Substitutions in a minibinder against MraZ

The target is the transcriptional regulator MraZ from Bacteroidales, possibly one domain of it: MGICGEKSVILENISERMRFSGIISAKVDTKGRVFLPSAFRKQLPEEDMAFVIKRDVHQPCLVIYPRKVWDAEVDMLTSRLNRWNPREAMVLRQFLADAETFVLDNNGRLLLSRRLMQATDIDKEVMFLGMDDRIEIWNKNRGSKPFISDGDFGRIIEELMGRPDGNNAATDTAHISQ

The starting design is a 67-residue minibinder: MRLPLPRSERRRLERRLAREYRGDPAGYYYELAQEYAETHPELAARYFREYEREADEYDRRRGRRRQ

The two are predicted to dock like this:
Amino acid sequence: MGICGEKSVILENISERMRFSGIISAKVDTKGRVFLPSAFRKQLPEEDMAFVIKRDVHQPCLVIYPRKVWDAEVDMLTSRLNRWNPREAMVLRQFLADAETFVLDNNGRLLLSRRLMQATDIDKEVMFLGMDDRIEIWNKNRGSKPFISDGDFGRIIEELMGRPDGNNAATDTAHISQ
Amino acid sequence: MRLPLPRSERRRLERRLAREYRGDPAGYYYELAQEYAETHPELAARYFREYEREADEYDRRRGRRRQ
């Protein structure tokens, strides 16, 4: 079994490779070049990694998917539809059509295509938003606004964390302080 | 308009970034522009232009080497 503390550290290091968080603004140059912020680059695995970028289905933002996350999203979608059904095939086609593949170069630079920038009203400034296993790119003006009011946010968090799926520590502040 | 950063603080920032981005002038100028965006907007604009020049030159060199 080994020492409990060492086991926890090993598991945390493995799971932390693909966890993005935080909000960082950046400027896009006249050719669509932008650097992935260093804070997000540090959270990438050491290996070369292919990425997919596409417009979000619901929100006016771009999403950067690590390849493994993208493959899982596509697998989930295809498992829920029948390609022989013409309407469901149109959904799959449209979902995949926006996707662009890229490899992040050594300097952390990405190139935003004109098509993707126009679709999300991105011009000169963006906000990168870590979303756990993926990164969102927003127009800075839209991304700098609250998504939920502070009051509603606190109430909703309390409701979600208080659900009865095995968690009776709703009042335990040791998880929240920090 | 935000209050400007003191001169000594700006020098420390510039030395730190120069060390961190040694051999990467495009990254250096990009980060300087980001750091100055709110406190020194005119300076930030000038550094961003320098970044663009360096990025264009880097791309030109890579194109020639990879032919």

All structures and binding effects described here are computed predictions, not experimental findings.

What does D24H do in a loop of the binder?

Result: The mutant scores above the starting design, which has no reliable placement on the target. His24 hydrogen bonds to the target's Asn107 and packs against it, a pairing that plausibly suits a ring that is both flat and polar. This mutant becomes the parent sequence, the best design so far and the base for further substitutions.

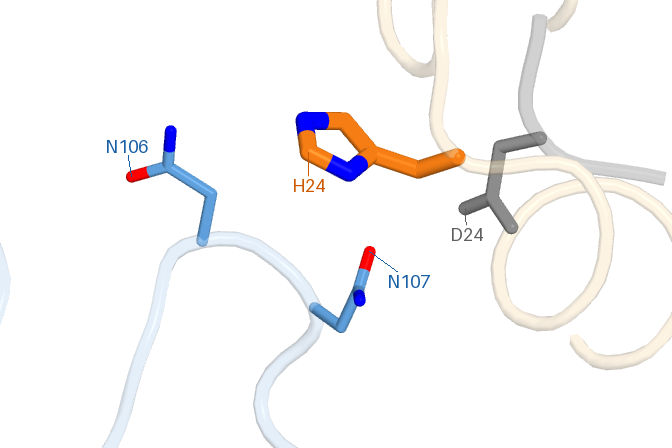
D24H near target Asn106 and Asn107, with the old side chain gray, the new one orange and target residues blue. Here and below, any dashes link polar atoms that lie close in one sampled model; some don't hold up in repeat predictions, and the text doesn't count them.

How does R16Y+Y51F+E52Y fare, spanning helices 1 and 3?

Result: It scores far below the parent sequence, with no dependable binding mode. The parent's Arg16 and Glu52 sit near like charges, the target's Lys42 and Asp29, so replacing them might seem helpful. But Tyr51 hydrogen bonds to Asp29 while packing on it and target Phe35, and phenylalanine lacks that hydroxyl. The three effects cannot be separated.

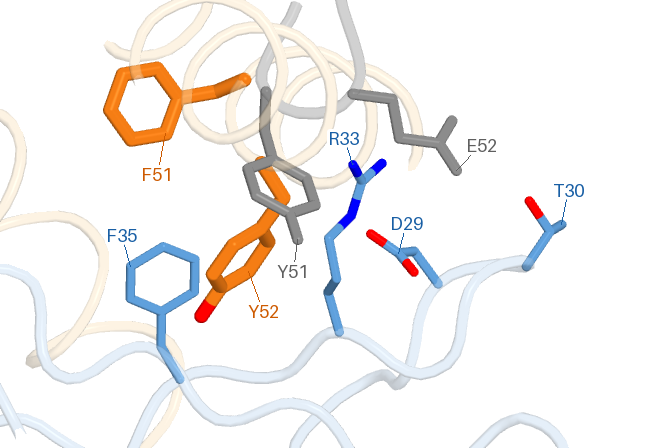
Y51F and E52Y, overlaid on the parent's pose, with target Asp29, Arg33 and Phe35.

What happens with D56E in helix 3?

Result: This is predicted to destabilize the complex greatly. The binder's Asp56 forms salt bridges with the target's Lys31 and Arg33. Glutamate keeps the charge but adds one carbon, and the model no longer settles on a pose, suggesting that the acid's reach matters.

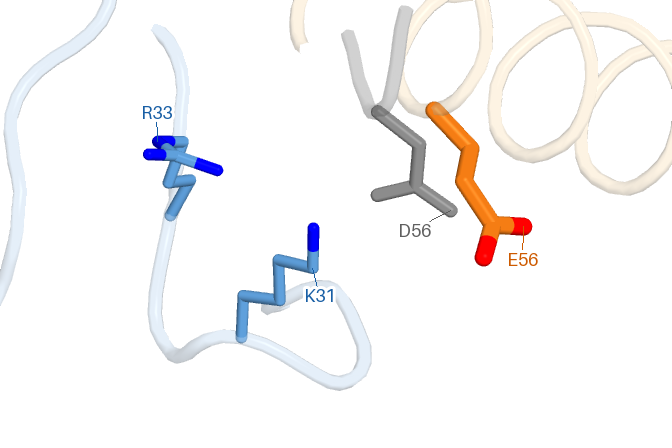
D56E beside target Lys31 and Arg33.

And F48R, earlier in the same helix?

Result: The mutant falls far below the parent sequence and cannot be docked with confidence. Phe48 lies against the target's Lys27 and Asp29. Arginine could in principle pair with the aspartate, but it gives up the aromatic ring and brings positive charge toward the lysine.

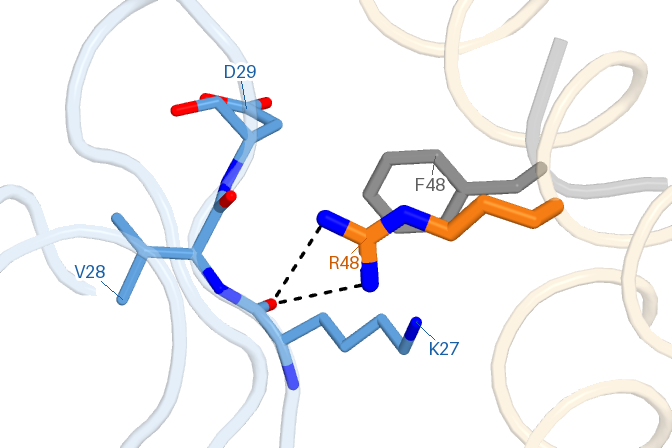
F48R beside target Lys27, Val28 and Asp29.

What is the effect of D56W?

Result: A large destabilization is predicted, and the binder's placement becomes uncertain. Tryptophan can stack against positively charged side chains, but it cannot reproduce the aspartate's salt bridges to target Lys31 and Arg33.

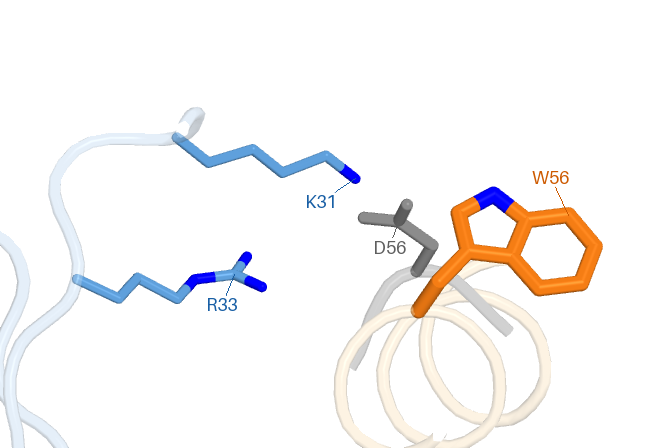
D56W with target Lys31 and Arg33.

How does F48L compare with the parent sequence?

Result: It scores far lower, without a clear pose. Leucine is hydrophobic too, so greasiness alone seems insufficient. The broad face of Phe48 probably covers target Lys27 and Asp29 better than a smaller, branched side chain can.

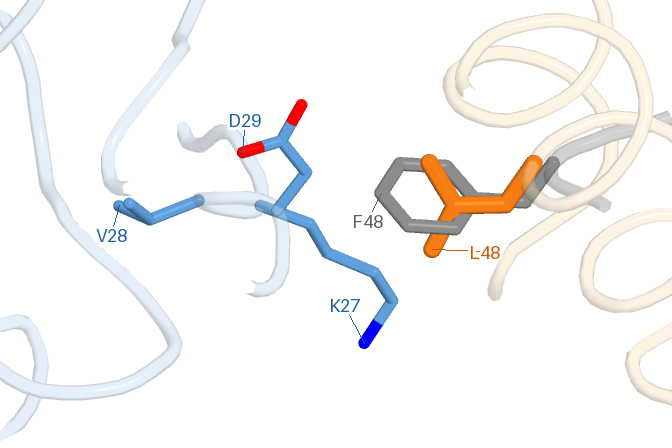
F48L with target Lys27, Val28 and Asp29.

What about D56F?

Result: Phenylalanine is predicted to destabilize the complex severely, leaving no trustworthy arrangement. Like tryptophan, it puts an uncharged ring where an acid engaged the target's Lys31 and Arg33.

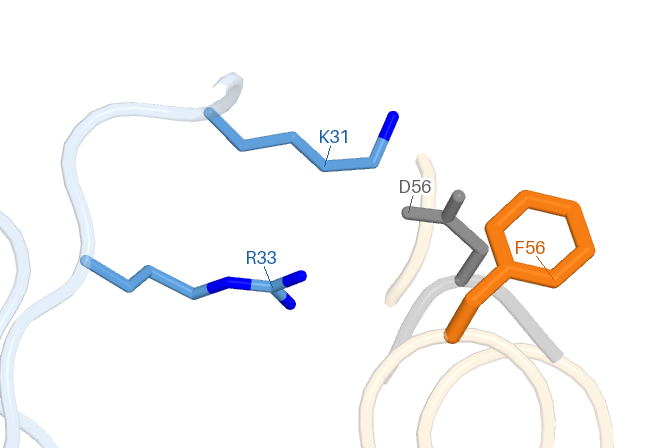
D56F near target Lys31 and Arg33.

What does F48Y+E52K+D59E do to helix 3?

Result: The mutant scores far below the parent sequence and has no settled pose. Tyr48 keeps a ring, and Lys52 could complement the target's Asp29. Glu59, however, lengthens an acid that formed salt bridges with target Arg33 and Arg109. That might disturb them, but no substitution is tested alone here.

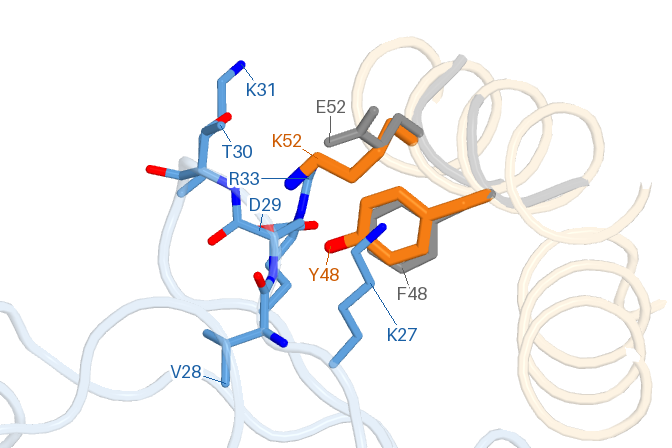
F48Y and E52K, overlaid on the parent's pose, with target Lys27, Asp29, Lys31 and Arg33.

How does H24D+E31D+D59A turn out?

Result: It lands far below the parent sequence, with the binding mode unresolved. Reverting His24 removes the ring that contacted target Asn107, and Ala59 cannot form salt bridges with Arg33 and Arg109. Either loss could matter. The binder's Glu31, in helix 2, only grazed target Ser38.

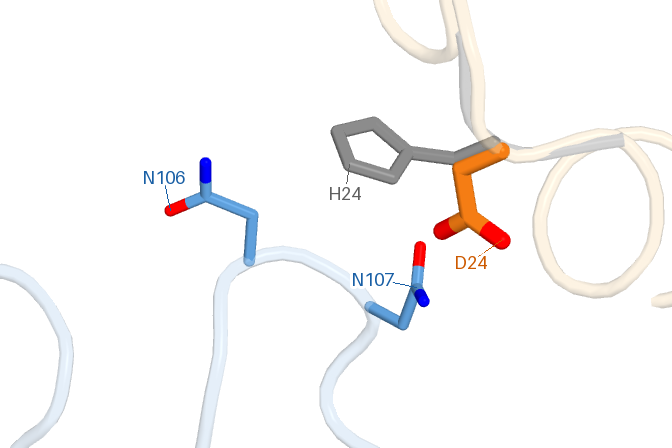
H24D, overlaid on the parent's pose, with target Asn106 and Asn107.

What follows from G27D+E31R+F48M?

Result: The combination is predicted to destabilize the complex greatly, and no convincing pose emerges. In helix 2, Gly27 and Glu31 had only marginal contact with target Phe35 and Ser38, respectively. Asp27 adds charge near a hydrophobic ring, Arg31 reverses a charge, and Met48 removes the ring lying on target Lys27 and Asp29. Any of these could contribute.

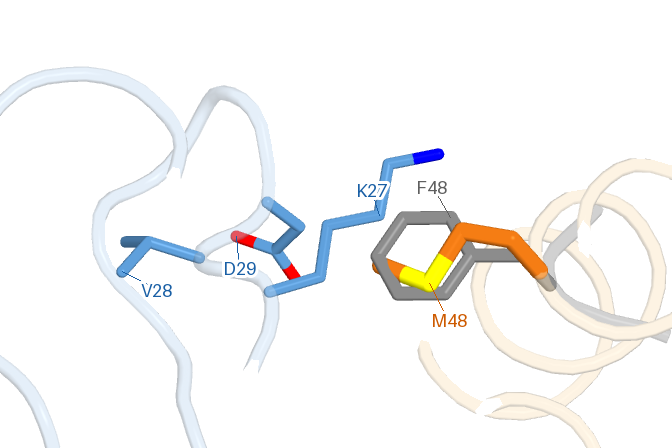
F48M, overlaid on the parent's pose, with target Lys27, Val28 and Asp29.

Where does H24Y+A26Y+A55E stand?

Result: It scores far below the parent sequence and is not placed reliably. Tyr24 replaces the histidine bonded to target Asn107, while Tyr26 adds bulk in helix 2 where alanine just brushed target Phe35. Glu55 could attract target Arg33, but may not fit where the small Ala55 packed against it. The cause remains open.

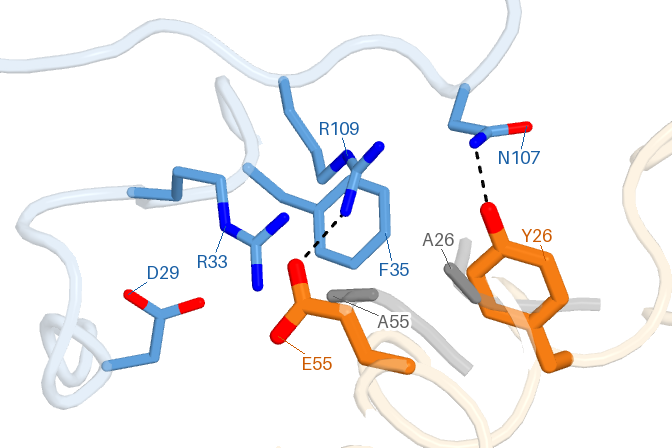
A55E and A26Y with target Asp29, Arg33, Phe35, Asn107 and Arg109.

What comes of E20K+Y21M+E31D?

Result: The model predicts a much less stable complex, of uncertain geometry. In helix 1, Glu20 formed a salt bridge with target Lys42, and Tyr21 both hydrogen bonded to and packed on target Arg41. The mutant reverses that charge, removes that ring and shortens Glu31, so the loss cannot be assigned to one substitution.

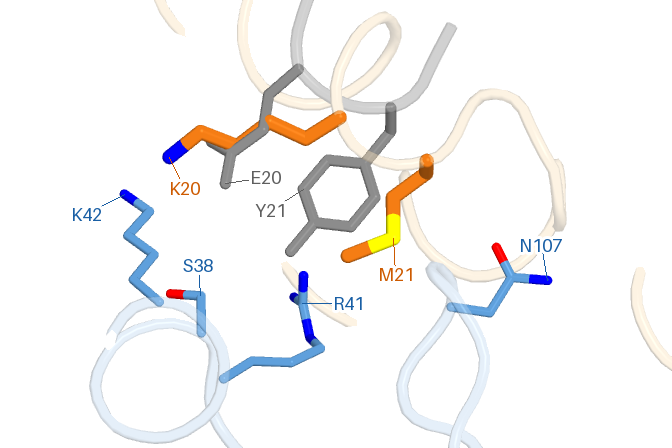
Y21M and E20K, overlaid on the parent's pose, with target Ser38, Arg41 and Lys42.

What does A26K do by itself?

Result: It scores below the parent sequence, though less drastically, and also lacks a firm pose. Ala26 had little contact with target Phe35, so lost packing hardly explains this. Repulsion between the lysine and the target's nearby Arg109 is one possibility.

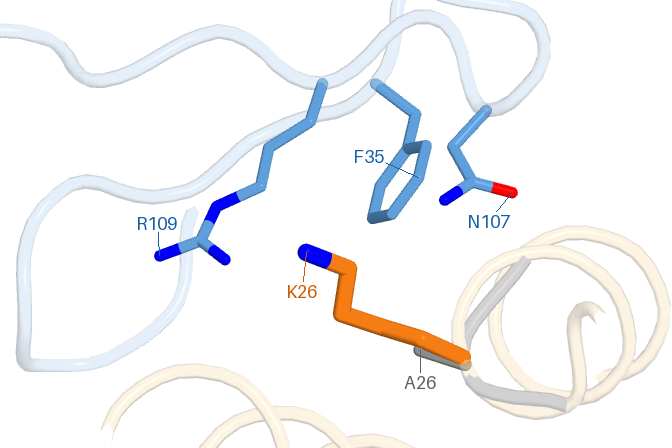
A26K, overlaid on the parent's pose, with target Phe35, Asn107 and Arg109.

How does Y21W fare in helix 1?

Result: It is predicted to stabilize the complex and becomes the parent sequence. Tyrosine's hydrogen bond to target Arg41 goes, but Trp21 still packs on that residue and also reaches Phe35 and Asn107. The binder's Glu31 gains a salt bridge to Arg41 as well. The wider ring seems to repay the lost bond by covering more surface.

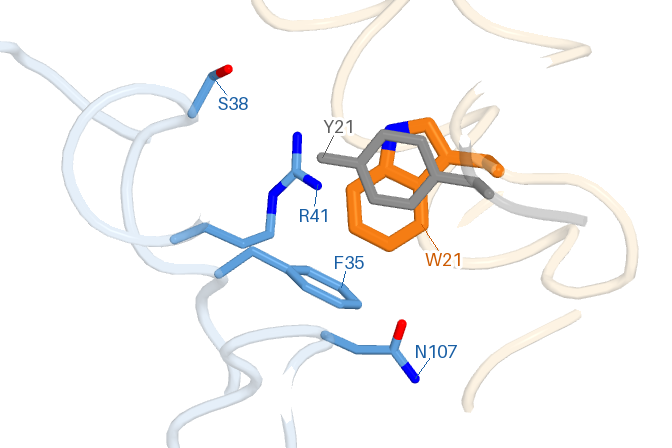
Y21W among target Phe35, Ser38, Arg41 and Asn107.

What happens with F48W on this parent?

Result: The two score about the same, so the parent sequence stays. Trp48 packs on target Lys27 and Asp29 as phenylalanine did. Elsewhere, the binder's Tyr58 gains packing on Arg109 and Glu52 no longer sits close to Asp29, but Gln34 loses its hydrogen bond to the Ser25 backbone and Tyr51 leaves Phe35. These shifts may cancel out.

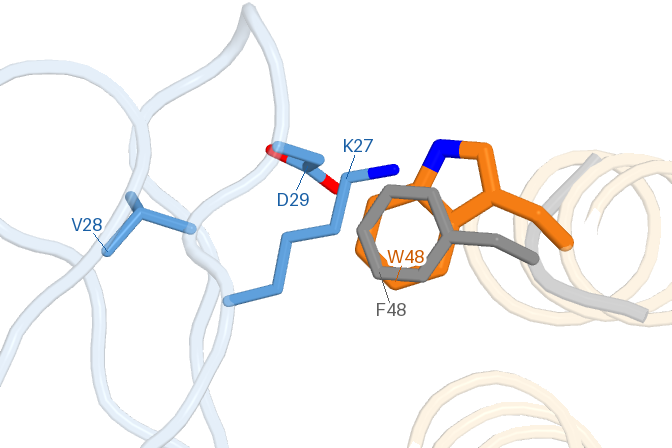
F48W against target Lys27, Val28 and Asp29.

And how does A26Q+E31F+F48W do?

Result: It scores above the parent sequence and replaces it. Gln26 packs on target Phe35 and hydrogen bonds to Arg109, which suits a neutral amide. Phe31 trades the salt bridge to Arg41 for packing on Phe35, and Trp48 touches Val28 as well as Lys27 and Asp29. The gain comes despite lost hydrogen bonds from the binder's His24 to Asn107 and from its Gln34 to the backbone of Ser25 and Lys27. Since F48W alone made little difference, the helix 2 pair probably contributes, though neither is isolated.

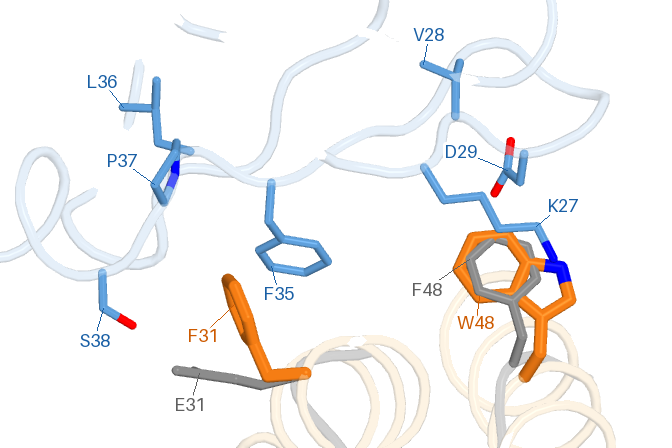
F48W and E31F with target Lys27, Val28, Asp29, Phe35 and Ser38.

What is the effect of E20D?

Result: The mutant scores about level with the parent sequence, which is kept. Glu20 by now forms its salt bridge with target Arg41, whereas the shorter Asp20 makes no lasting contact. His24 regains its hydrogen bond to Asn107, perhaps offsetting the loss.

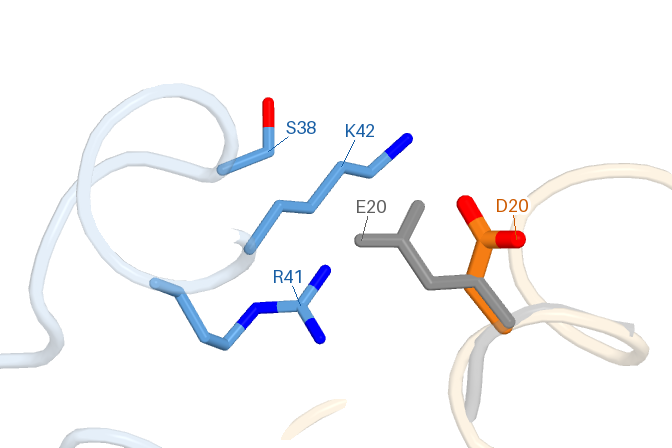
E20D near target Ser38, Arg41 and Lys42.

What does D56M do?

Result: It is predicted to destabilize the complex greatly, leaving no credible pose. Methionine is flexible but uncharged, so it cannot replace the salt bridges to target Lys31 and Arg33.

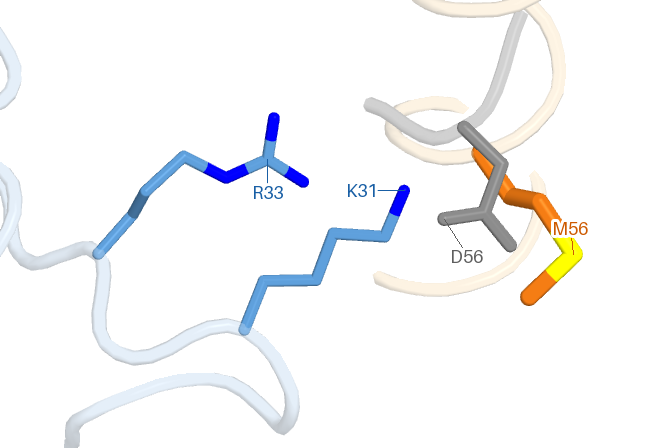
D56M next to target Lys31 and Arg33.

The best design overall carries Y21W+D24H+A26Q+E31F+F48W, scores far above the start and has a confidently predicted interface: MRLPLPRSERRRLERRLAREWRGHPQGYYYFLAQEYAETHPELAARYWREYEREADEYDRRRGRRRQ

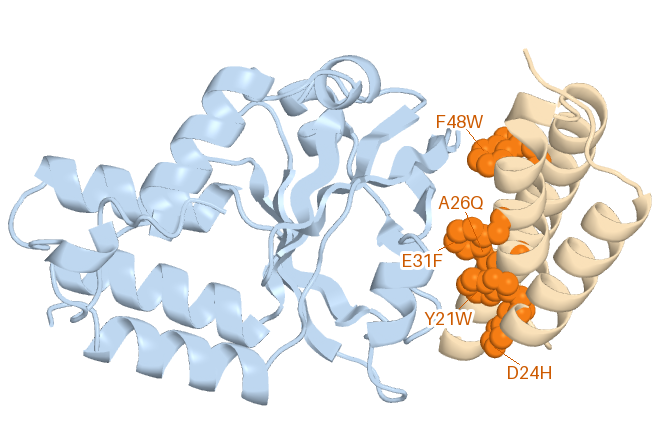
The whole final complex, with the target pale blue, the binder pale orange and side chains that differ from the start as orange spheres.

The predictions favor a binder that surrounds the target's Phe35, here with Trp21, Gln26, Tyr30 and Phe31. Tyr30 also packs on target Val34 and hydrogen bonds to the backbone of Lys27 and Phe35. Position 21 does best with a broad ring that also reaches Arg41 and Asn107, and position 24 with histidine against Asn107. At 26, the best design offers Arg109 a neutral amide, while lysine scores poorly.

Along helix 3, the predictions favor phenylalanine or tryptophan at 48, over target Lys27 and Asp29, rather than leucine or arginine. Position 56 calls specifically for aspartate to bridge Lys31 and Arg33, as the longer acid and all three uncharged replacements score far lower. Tyr51 on Asp29, Ala55 on Arg33 and Asp59 between Arg33 and Arg109 also seem worth keeping, though they were changed only in combinations. The salt bridge from binder Glu20 appears more dispensable.